# An antibody Fv against a Desulfoluna anti-anti-sigma factor

The target was an anti-anti-sigma factor from Desulfoluna, possibly a single domain of the full protein. Its site combined a helical face, neighbouring strands and the loops around them.

Target sequence: MQYEVEHNDTVAIVTLTGSVTIEHAAELKELLNRVLTEATEVVVNMGNITHLDLAGIQLFCAACRSAEGGGTRLLPKLTGSEVIPAALMEAGFNRRDTCAEQRCETCFWKGDVS

Starting Fv: VH: QVQLQESGAEVMKPGASVKISCKATGYTFIFNPMEWMKQRPGGGLEYIGEIYPVFGPTYYNEKFKGKATFTADTSSNTAYMQLSSLTSEDSAVYYCARETNDGSYWGQGTTLTVSS VL: DIELTQSPATLSVTPGDSVSLSCRASQSVFKLLHWYQQKSHEPPRLLIKYASTLLSGIPSRFSGSGSGTDFTLSINSVETEDFGMYFCGQDLGLPDTFGGGTKLEIK

Modelled complex:
Amino acid sequence: MQYEVEHNDTVAIVTLTGSVTIEHAAELKELLNRVLTEATEVVVNMGNITHLDLAGIQLFCAACRSAEGGGTRLLPKLTGSEVIPAALMEAGFNRRDTCAEQRCETCFWKGDVS
Amino acid sequence: QVQLQESGAEVMKPGASVKISCKATGYTFIFNPMEWMKQRPGGGLEYIGEIYPVFGPTYYNEKFKGKATFTADTSSNTAYMQLSSLTSEDSAVYYCARETNDGSYWGQGTTLTVSS
Amino acid sequence: DIELTQSPATLSVTPGDSVSLSCRASQSVFKLLHWYQQKSHEPPRLLIKYASTLLSGIPSRFSGSGSGTDFTLSINSVETEDFGMYFCGQDLGLPDTFGGGTKLEIK
């Protein structure tokens, strides 16, 4: 997993490249925790992710809940990636009610469709 | 080769509803979002929102909540946008689109005319 | 919503002239600013992604520059096929938004 962070006082963009999987989970968790303290809106550019597993999916869900509790928004930017929807479907996230069990006001993976 | 084919032009009366279709070929429909845009006379573009066919709608612009409803039929690789309670302000060209880092693919546009 | 303001509204030029089109964002969009061309009765066509990345098949006379809030599309030696509408669009923040457009027309 490689990443780049670009930010100002209010917005951060995190661009992830390569595998976002269980072997990178600690690094990703530390990265997300750091950027969530540095900005009020964090956009995660996922277009360059080549592999995503259940650990990666769940880590973003947990980070979204943490962001909401801290008054920060964490948003995905998928950019037409087929890898992300395929991984979500394989993990069972293609069901409409999956996000209803999260404490985040918006589901990180399903956007804001209230 | 990626192609998006929209349904034909529509002339509707105020208060009616219309359903615009967008048939996708040349890529994996269920894994890719479909975006919808509105373009009024004079050229202004507005983003309506998006649907991931595998999940359903993932975003509606606040201006279009209650106006637009997205659905998809994965067996026919067709996305739909329904517009309800039509007014003259809904008269526009409507596009479905698929955007990637390597390019963008837009339907040919569906012209909607709402007149009494 | 992030507002994009394009200027000028209209550019009247002769083929062979070089032109620059401006797009200004109401807040930083970093490099998440894209340029589209739209000819009469056609859907928009993406020319430049991420402020400066020219798409495959787009003539090299097109170039983009800028980051943050101020962006420029340049056309070096306009050709007759270049006349039409040009839009900037951003996808940093939801909703995605577009500028009002610049009409490039023959003088």

Residues are numbered sequentially along each chain, without an antibody numbering scheme. Binder residues carry the prefix VH or VL, and unprefixed residues belong to the target. All structures and effects on binding here were predicted by computation, and none was measured.

At the start, VH faced the helical residues E82, P85, A86, L88 and M89, while VL lay against strand residues including V11, I13 and K77. Each step mutated the running best and was compared with it.

## VH CDR1 and the helical face

Step 1, VH F31I, was predicted to bind far worse. The phenylalanine had rested against E82, P85, A86 and M89, and with isoleucine the complex could not be placed reliably. Isoleucine is also hydrophobic, but it is shorter and branched, so this helix surface probably needed the reach of a broad, flat ring. The starting design remained the running best.

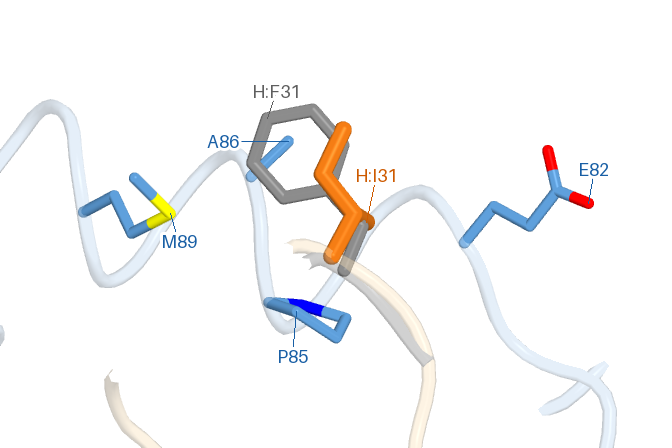
VH F31I beside E82, P85, A86 and M89, with the old side chain gray, the new one orange and target residues blue. These views use one predicted model apiece and draw its polar contacts as dashes; the text counts only contacts that most of the models share.

Step 2 introduced VH N32H/T100D, and the modelled interface improved. VH H32 hydrogen-bonded to E82 and lay against it, just as the asparagine had done, since both side chains can donate to a carboxylate. In CDR3, VH D100 grazed T79 and G80, where threonine had grazed only T79. Such small differences did not explain the gain, and neither mutation could be credited alone. Both were carried forward.

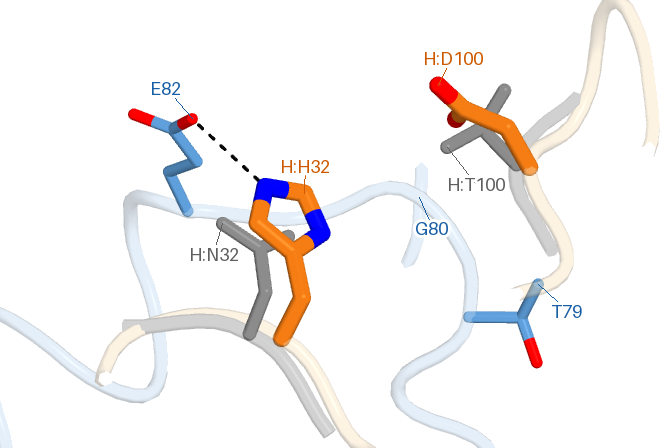
VH N32H/T100D with T79, G80 and E82.

## VL and the strands around K77

With VL D91V in step 3, the modelled interface deteriorated sharply. The aspartate had formed a salt bridge with K77, and the variant had no dependable binding pose. Valine offers a lysine neither charge nor a side-chain hydrogen bond, and its branching may also have disturbed CDR3. The aspartate stayed.

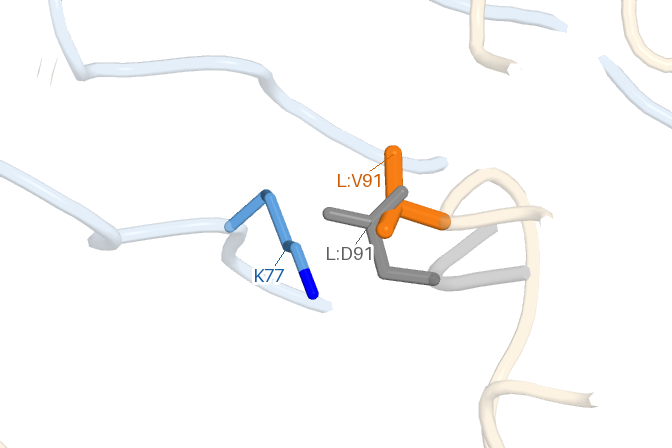
VL D91V next to K77.

Step 4 combined VH H32N/V54L with VL F30R/D91S and was predicted to bind much worse, leaving no trustworthy arrangement of the complex. Previously VH H32 had bonded to E82, VH V54 had touched M89, and VL D91 had paired with K77. VL F30 had covered E6, H7, V11 and I13. Putting arginine over that partly nonpolar patch and removing the charge opposite K77 were both plausible costs, but they could not be separated from the VH changes. None was kept.

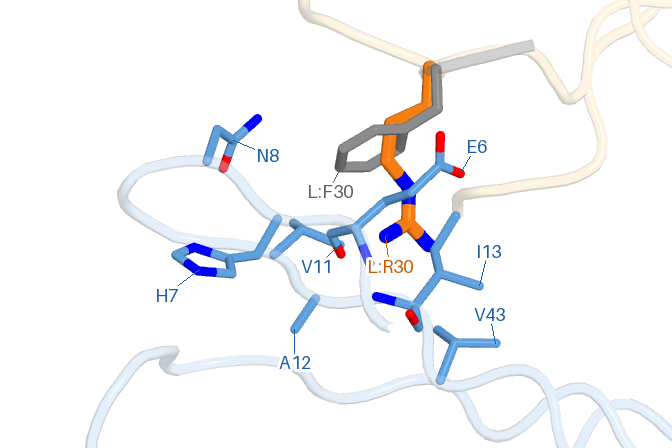
VL F30R in the variant laid onto the earlier design's pose, with E6, H7, V11 and I13 among the residues drawn.

Step 5 made the single mutation VL L32Y, which was predicted to bind better. In the running best, the leucine had leaned on I13. Tyrosine kept that contact, lay against K77 as well and hydrogen-bonded to N45. It probably suited this mixed surface because its ring could cover aliphatic carbon, including the stem of a lysine, while its hydroxyl reached a polar partner. Elsewhere, VH N101 gained a hydrogen bond to the T79 backbone. This variant became the running best.

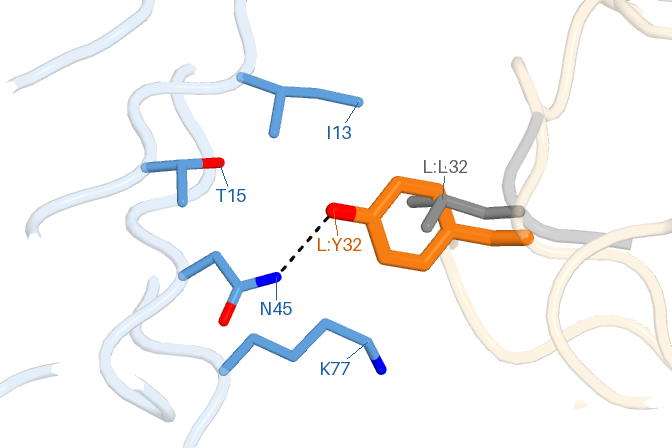
VL L32Y with I13, T15, N45 and K77.

## The VH rings along the helices

In step 6, VH F55M and VL Y32T together made the modelled interface much worse. VH F55 had nestled among L88, F93, N94 and K110, while VL Y32 had spanned I13, N45 and K77. With both rings gone, the Fv found no convincing position. Flexible methionine may have filled its site less well, and threonine was probably too short to stand in for tyrosine, though either loss could have dominated. Both rings were retained.

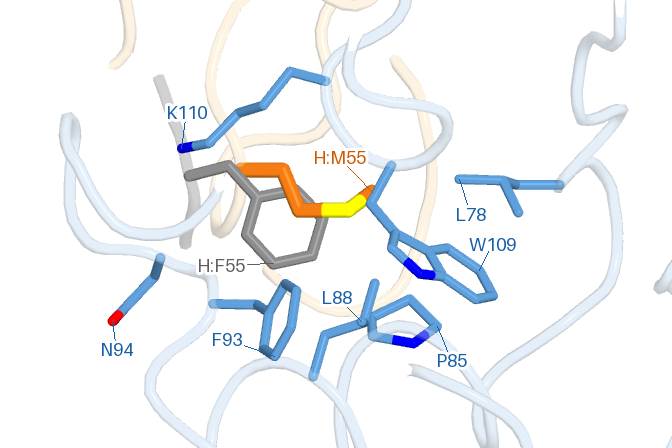
VH F55M among target residues including L88, F93, N94 and K110.

Step 7 tried VH F31H, and predicted binding worsened. Of the phenylalanine's partners, E82, P85, A86 and M89, histidine held on to E82 alone. The bond from VH N101 to the T79 backbone also disappeared. The setback was milder than with isoleucine, although that had been tested in an earlier design. Together they suggested that a flat ring helped here, and that a large nonpolar one best matched the proline, alanine and methionine. Phenylalanine stayed.

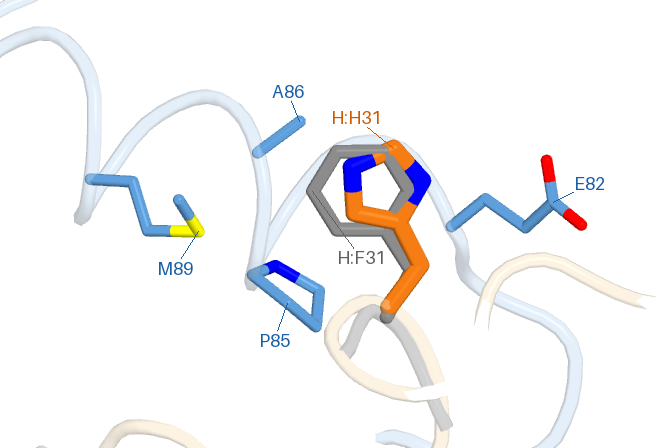
VH F31H facing E82, P85, A86 and M89.

## The VL loops near V11 and V43

The modelled interface improved in step 8 with VL G93L. Glycine had made no lasting contact, whereas leucine brushed V11, E41 and V43. Meanwhile, the salt bridge between VL D91 and K77 was lost, as was the bond from VH N101 to T79. The contacts therefore explained the gain poorly. Leucine may have added some nonpolar cover or restrained a flexible loop. It was carried forward, and the result suggested that the damage from VL D91V had involved more than a missing salt bridge.

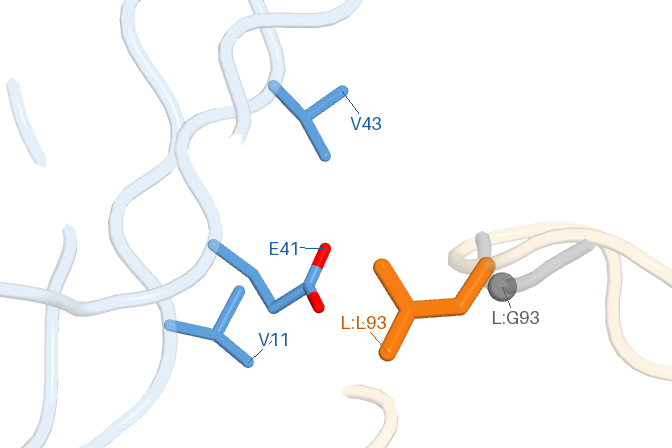
VL G93L near V11, E41 and V43.

Step 9, VL S28Y/F30Y/L92Y/L93E, was predicted to bind far worse and yielded no reliable pose. Beforehand, VL S28 had skimmed N8, VL F30 had covered E6, H7, N8, V11 and I13, and VL L92 had rested on I13. The tyrosines may have crowded this surface, and the glutamate replacing VL L93 would have brought negative charge near E41 and the valines. No single cause could be assigned, and the running best stood.

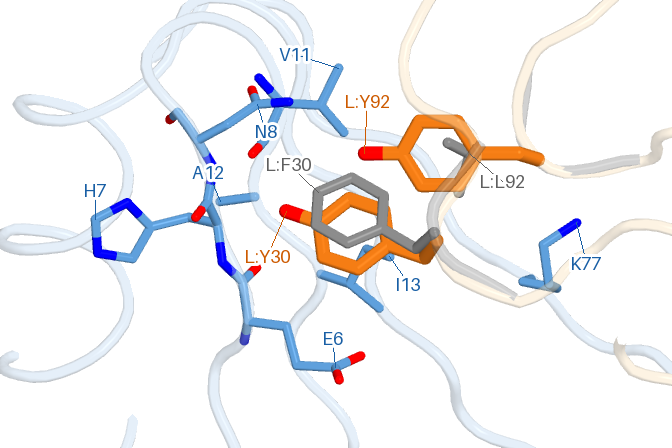
VL F30Y/L92Y in the variant laid onto the earlier design's pose, with E6, H7, N8, V11, I13 and K77 among the residues drawn.

## The VH loops from L78 to the target's C-terminus

Step 10, VH Y52F/N101L, left predicted binding about the same. VH F52 met L78 and P85 as the tyrosine had, which suggested that the ring mattered more than the hydroxyl. VH L101 settled against T79 and G80, which asparagine had only grazed. VL L92 gained a backbone hydrogen bond to K77, but VH F31 lost touch with M89. These shifts may have cancelled, and the pair was not adopted.

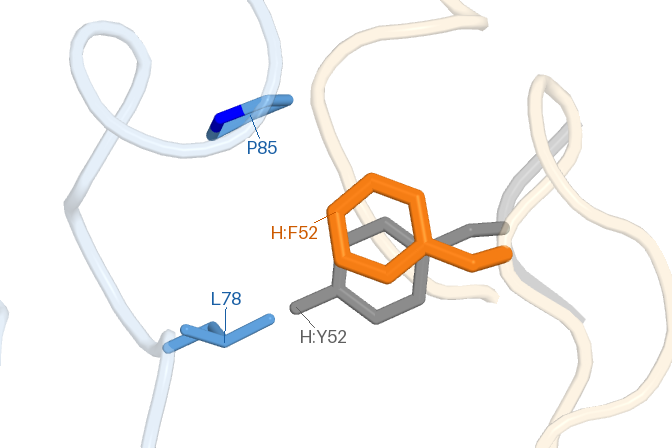
VH Y52F beside L78 and P85.

Step 11 joined VH F31P/E99Y to VL S28K/L93F, and the modelled interface deteriorated severely, with no credible pose remaining. VH E99 had been in only light contact with T79, VL S28 with N8, and VL L93 with V11, E41 and V43. VH F31, in contrast, had covered the helix from E82 to M89. Proline removed that ring and would constrain the backbone, making it the leading suspect given the earlier substitutions there, although it was not isolated. The whole set was discarded.

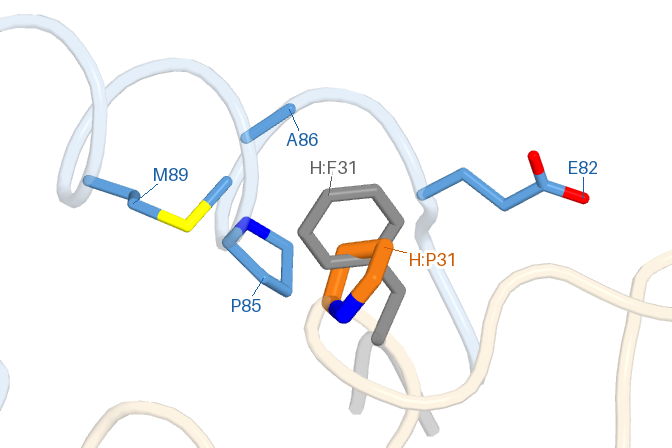
VH F31P with E82, P85, A86 and M89.

VH V54L/N101L, in step 12, made little difference to predicted binding. Valine had reached only M89, while the longer VH L54 also reached P85 and N94. VH L101 pressed on T79, in place of the asparagine's faint contact with T79 and G80, and the VL L92 backbone again bonded to K77. More contact thus did not guarantee a better prediction, and the running best was unchanged.

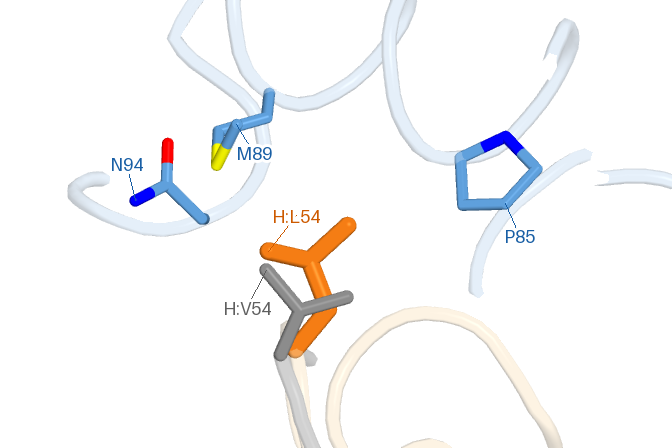
VH V54L with P85, M89 and N94.

Step 13 combined VH V54L/P57S with VL S52T/L94K and was predicted to bind better. VH L54 extended the valine's contact with M89 to P85, L88 and N94. VH S57 lay against K110, where proline had only skimmed K110 and V113. VL K94 came lightly against the oppositely charged D112, which leucine had not engaged, and VL position 52 stayed clear of the target.

Other contacts shifted too. VH F55 gained W109, and the VH T58 backbone bonded to that of S114. VH H32 traded packing on E82 for G80 while keeping its hydrogen bond, VH Y52 left P85, and VH Y60 no longer lay on V113. Removing the proline may have let CDR2 reseat itself, but no mutation had been tested alone. All four entered the running best.

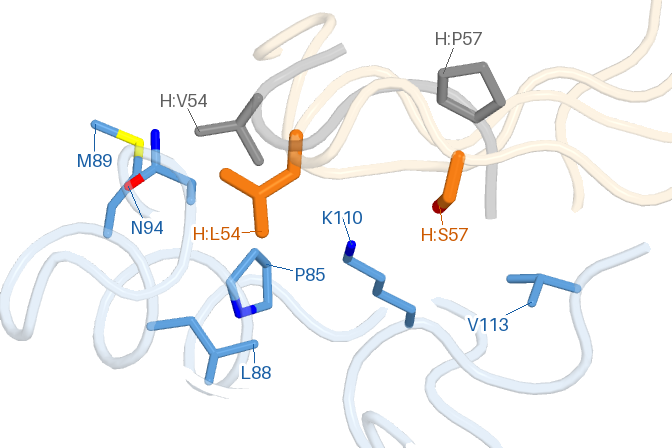
VH V54L/P57S with P85, L88, M89, N94, K110 and V113.

The modelled interface held roughly steady in step 14, which paired VH Y52F with VL D96H. Either ring at VH position 52 rested on L78, again suggesting a dispensable hydroxyl. Neither residue at VL position 96 made persistent contact with the target. The mutations were not kept.

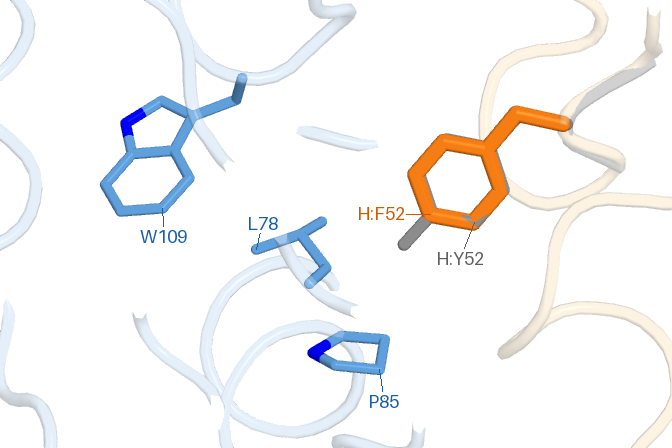
VH Y52F with L78, P85 and W109.

Step 15, VH D100E, brought no clear change in predicted binding. Both acids merely brushed T79 and G80, so the extra methylene apparently found nothing new to engage. The aspartate remained.

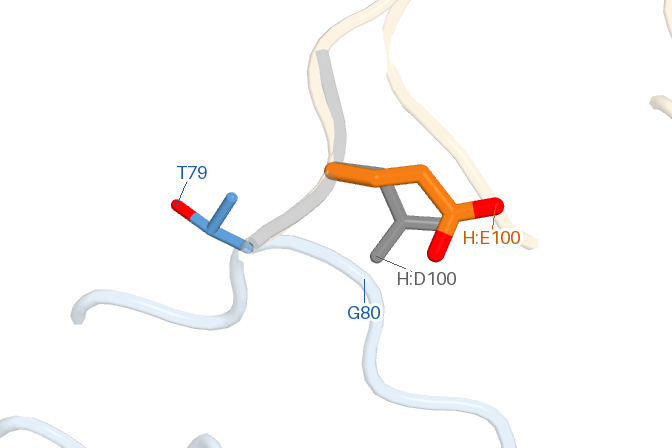
VH D100E near T79 and G80.

## The complete interface

The best design overall came from step 13. It carried VH N32H/V54L/P57S/T100D and VL L32Y/S52T/G93L/L94K, had a confidently modelled interface and was predicted to bind far better than the starting Fv.

Final Fv: VH: QVQLQESGAEVMKPGASVKISCKATGYTFIFHPMEWMKQRPGGGLEYIGEIYPLFGSTYYNEKFKGKATFTADTSSNTAYMQLSSLTSEDSAVYYCAREDNDGSYWGQGTTLTVSS VL: DIELTQSPATLSVTPGDSVSLSCRASQSVFKYLHWYQQKSHEPPRLLIKYATTLLSGIPSRFSGSGSGTDFTLSINSVETEDFGMYFCGQDLLKPDTFGGGTKLEIK

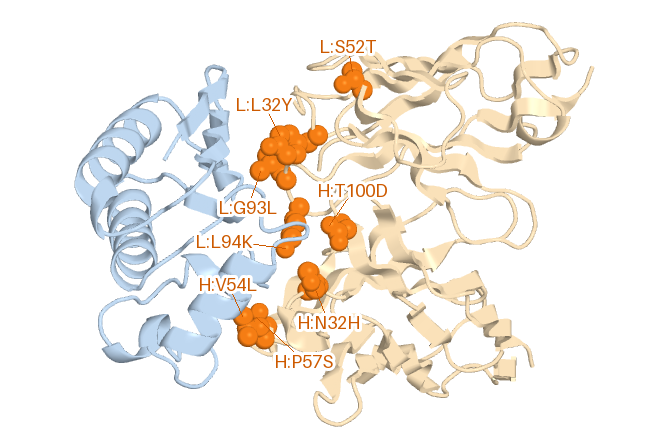
The whole final complex, with the target pale blue, the binder pale orange and side chains that differ from the start as orange spheres.

## What this target wanted

On the helical face, the predictions favored a large nonpolar ring at VH 31, over P85 and A86, with a hydrogen-bond donor at VH 32 for E82. The best design also placed VH L54 against L88 and M89, and VH F55 among L88, F93 and W109, although neither's contribution was isolated. Tyrosine and phenylalanine both appeared acceptable at VH 52, against L78. Backbone hydrogen bonds from VH T58 and Y60 engaged S114.

On the strands, the predictions favored tyrosine at VL 32, linking I13, K77 and N45, and leucine over glycine at VL 93. Aspartate was preferred to valine at VL 91, even though its final link to K77 was a backbone hydrogen bond. Nonpolar VL F30 and L92 covered the V11 and I13 patch.

The clearest things to avoid were isoleucine or histidine at VH 31 and valine at VL 91. Combinations that replaced VL F30, or VH F55 together with VL Y32, also fared very poorly. Overall, the predictions favored preserving the aromatic contacts on both chains while extending nonpolar cover and hydrogen bonding around them.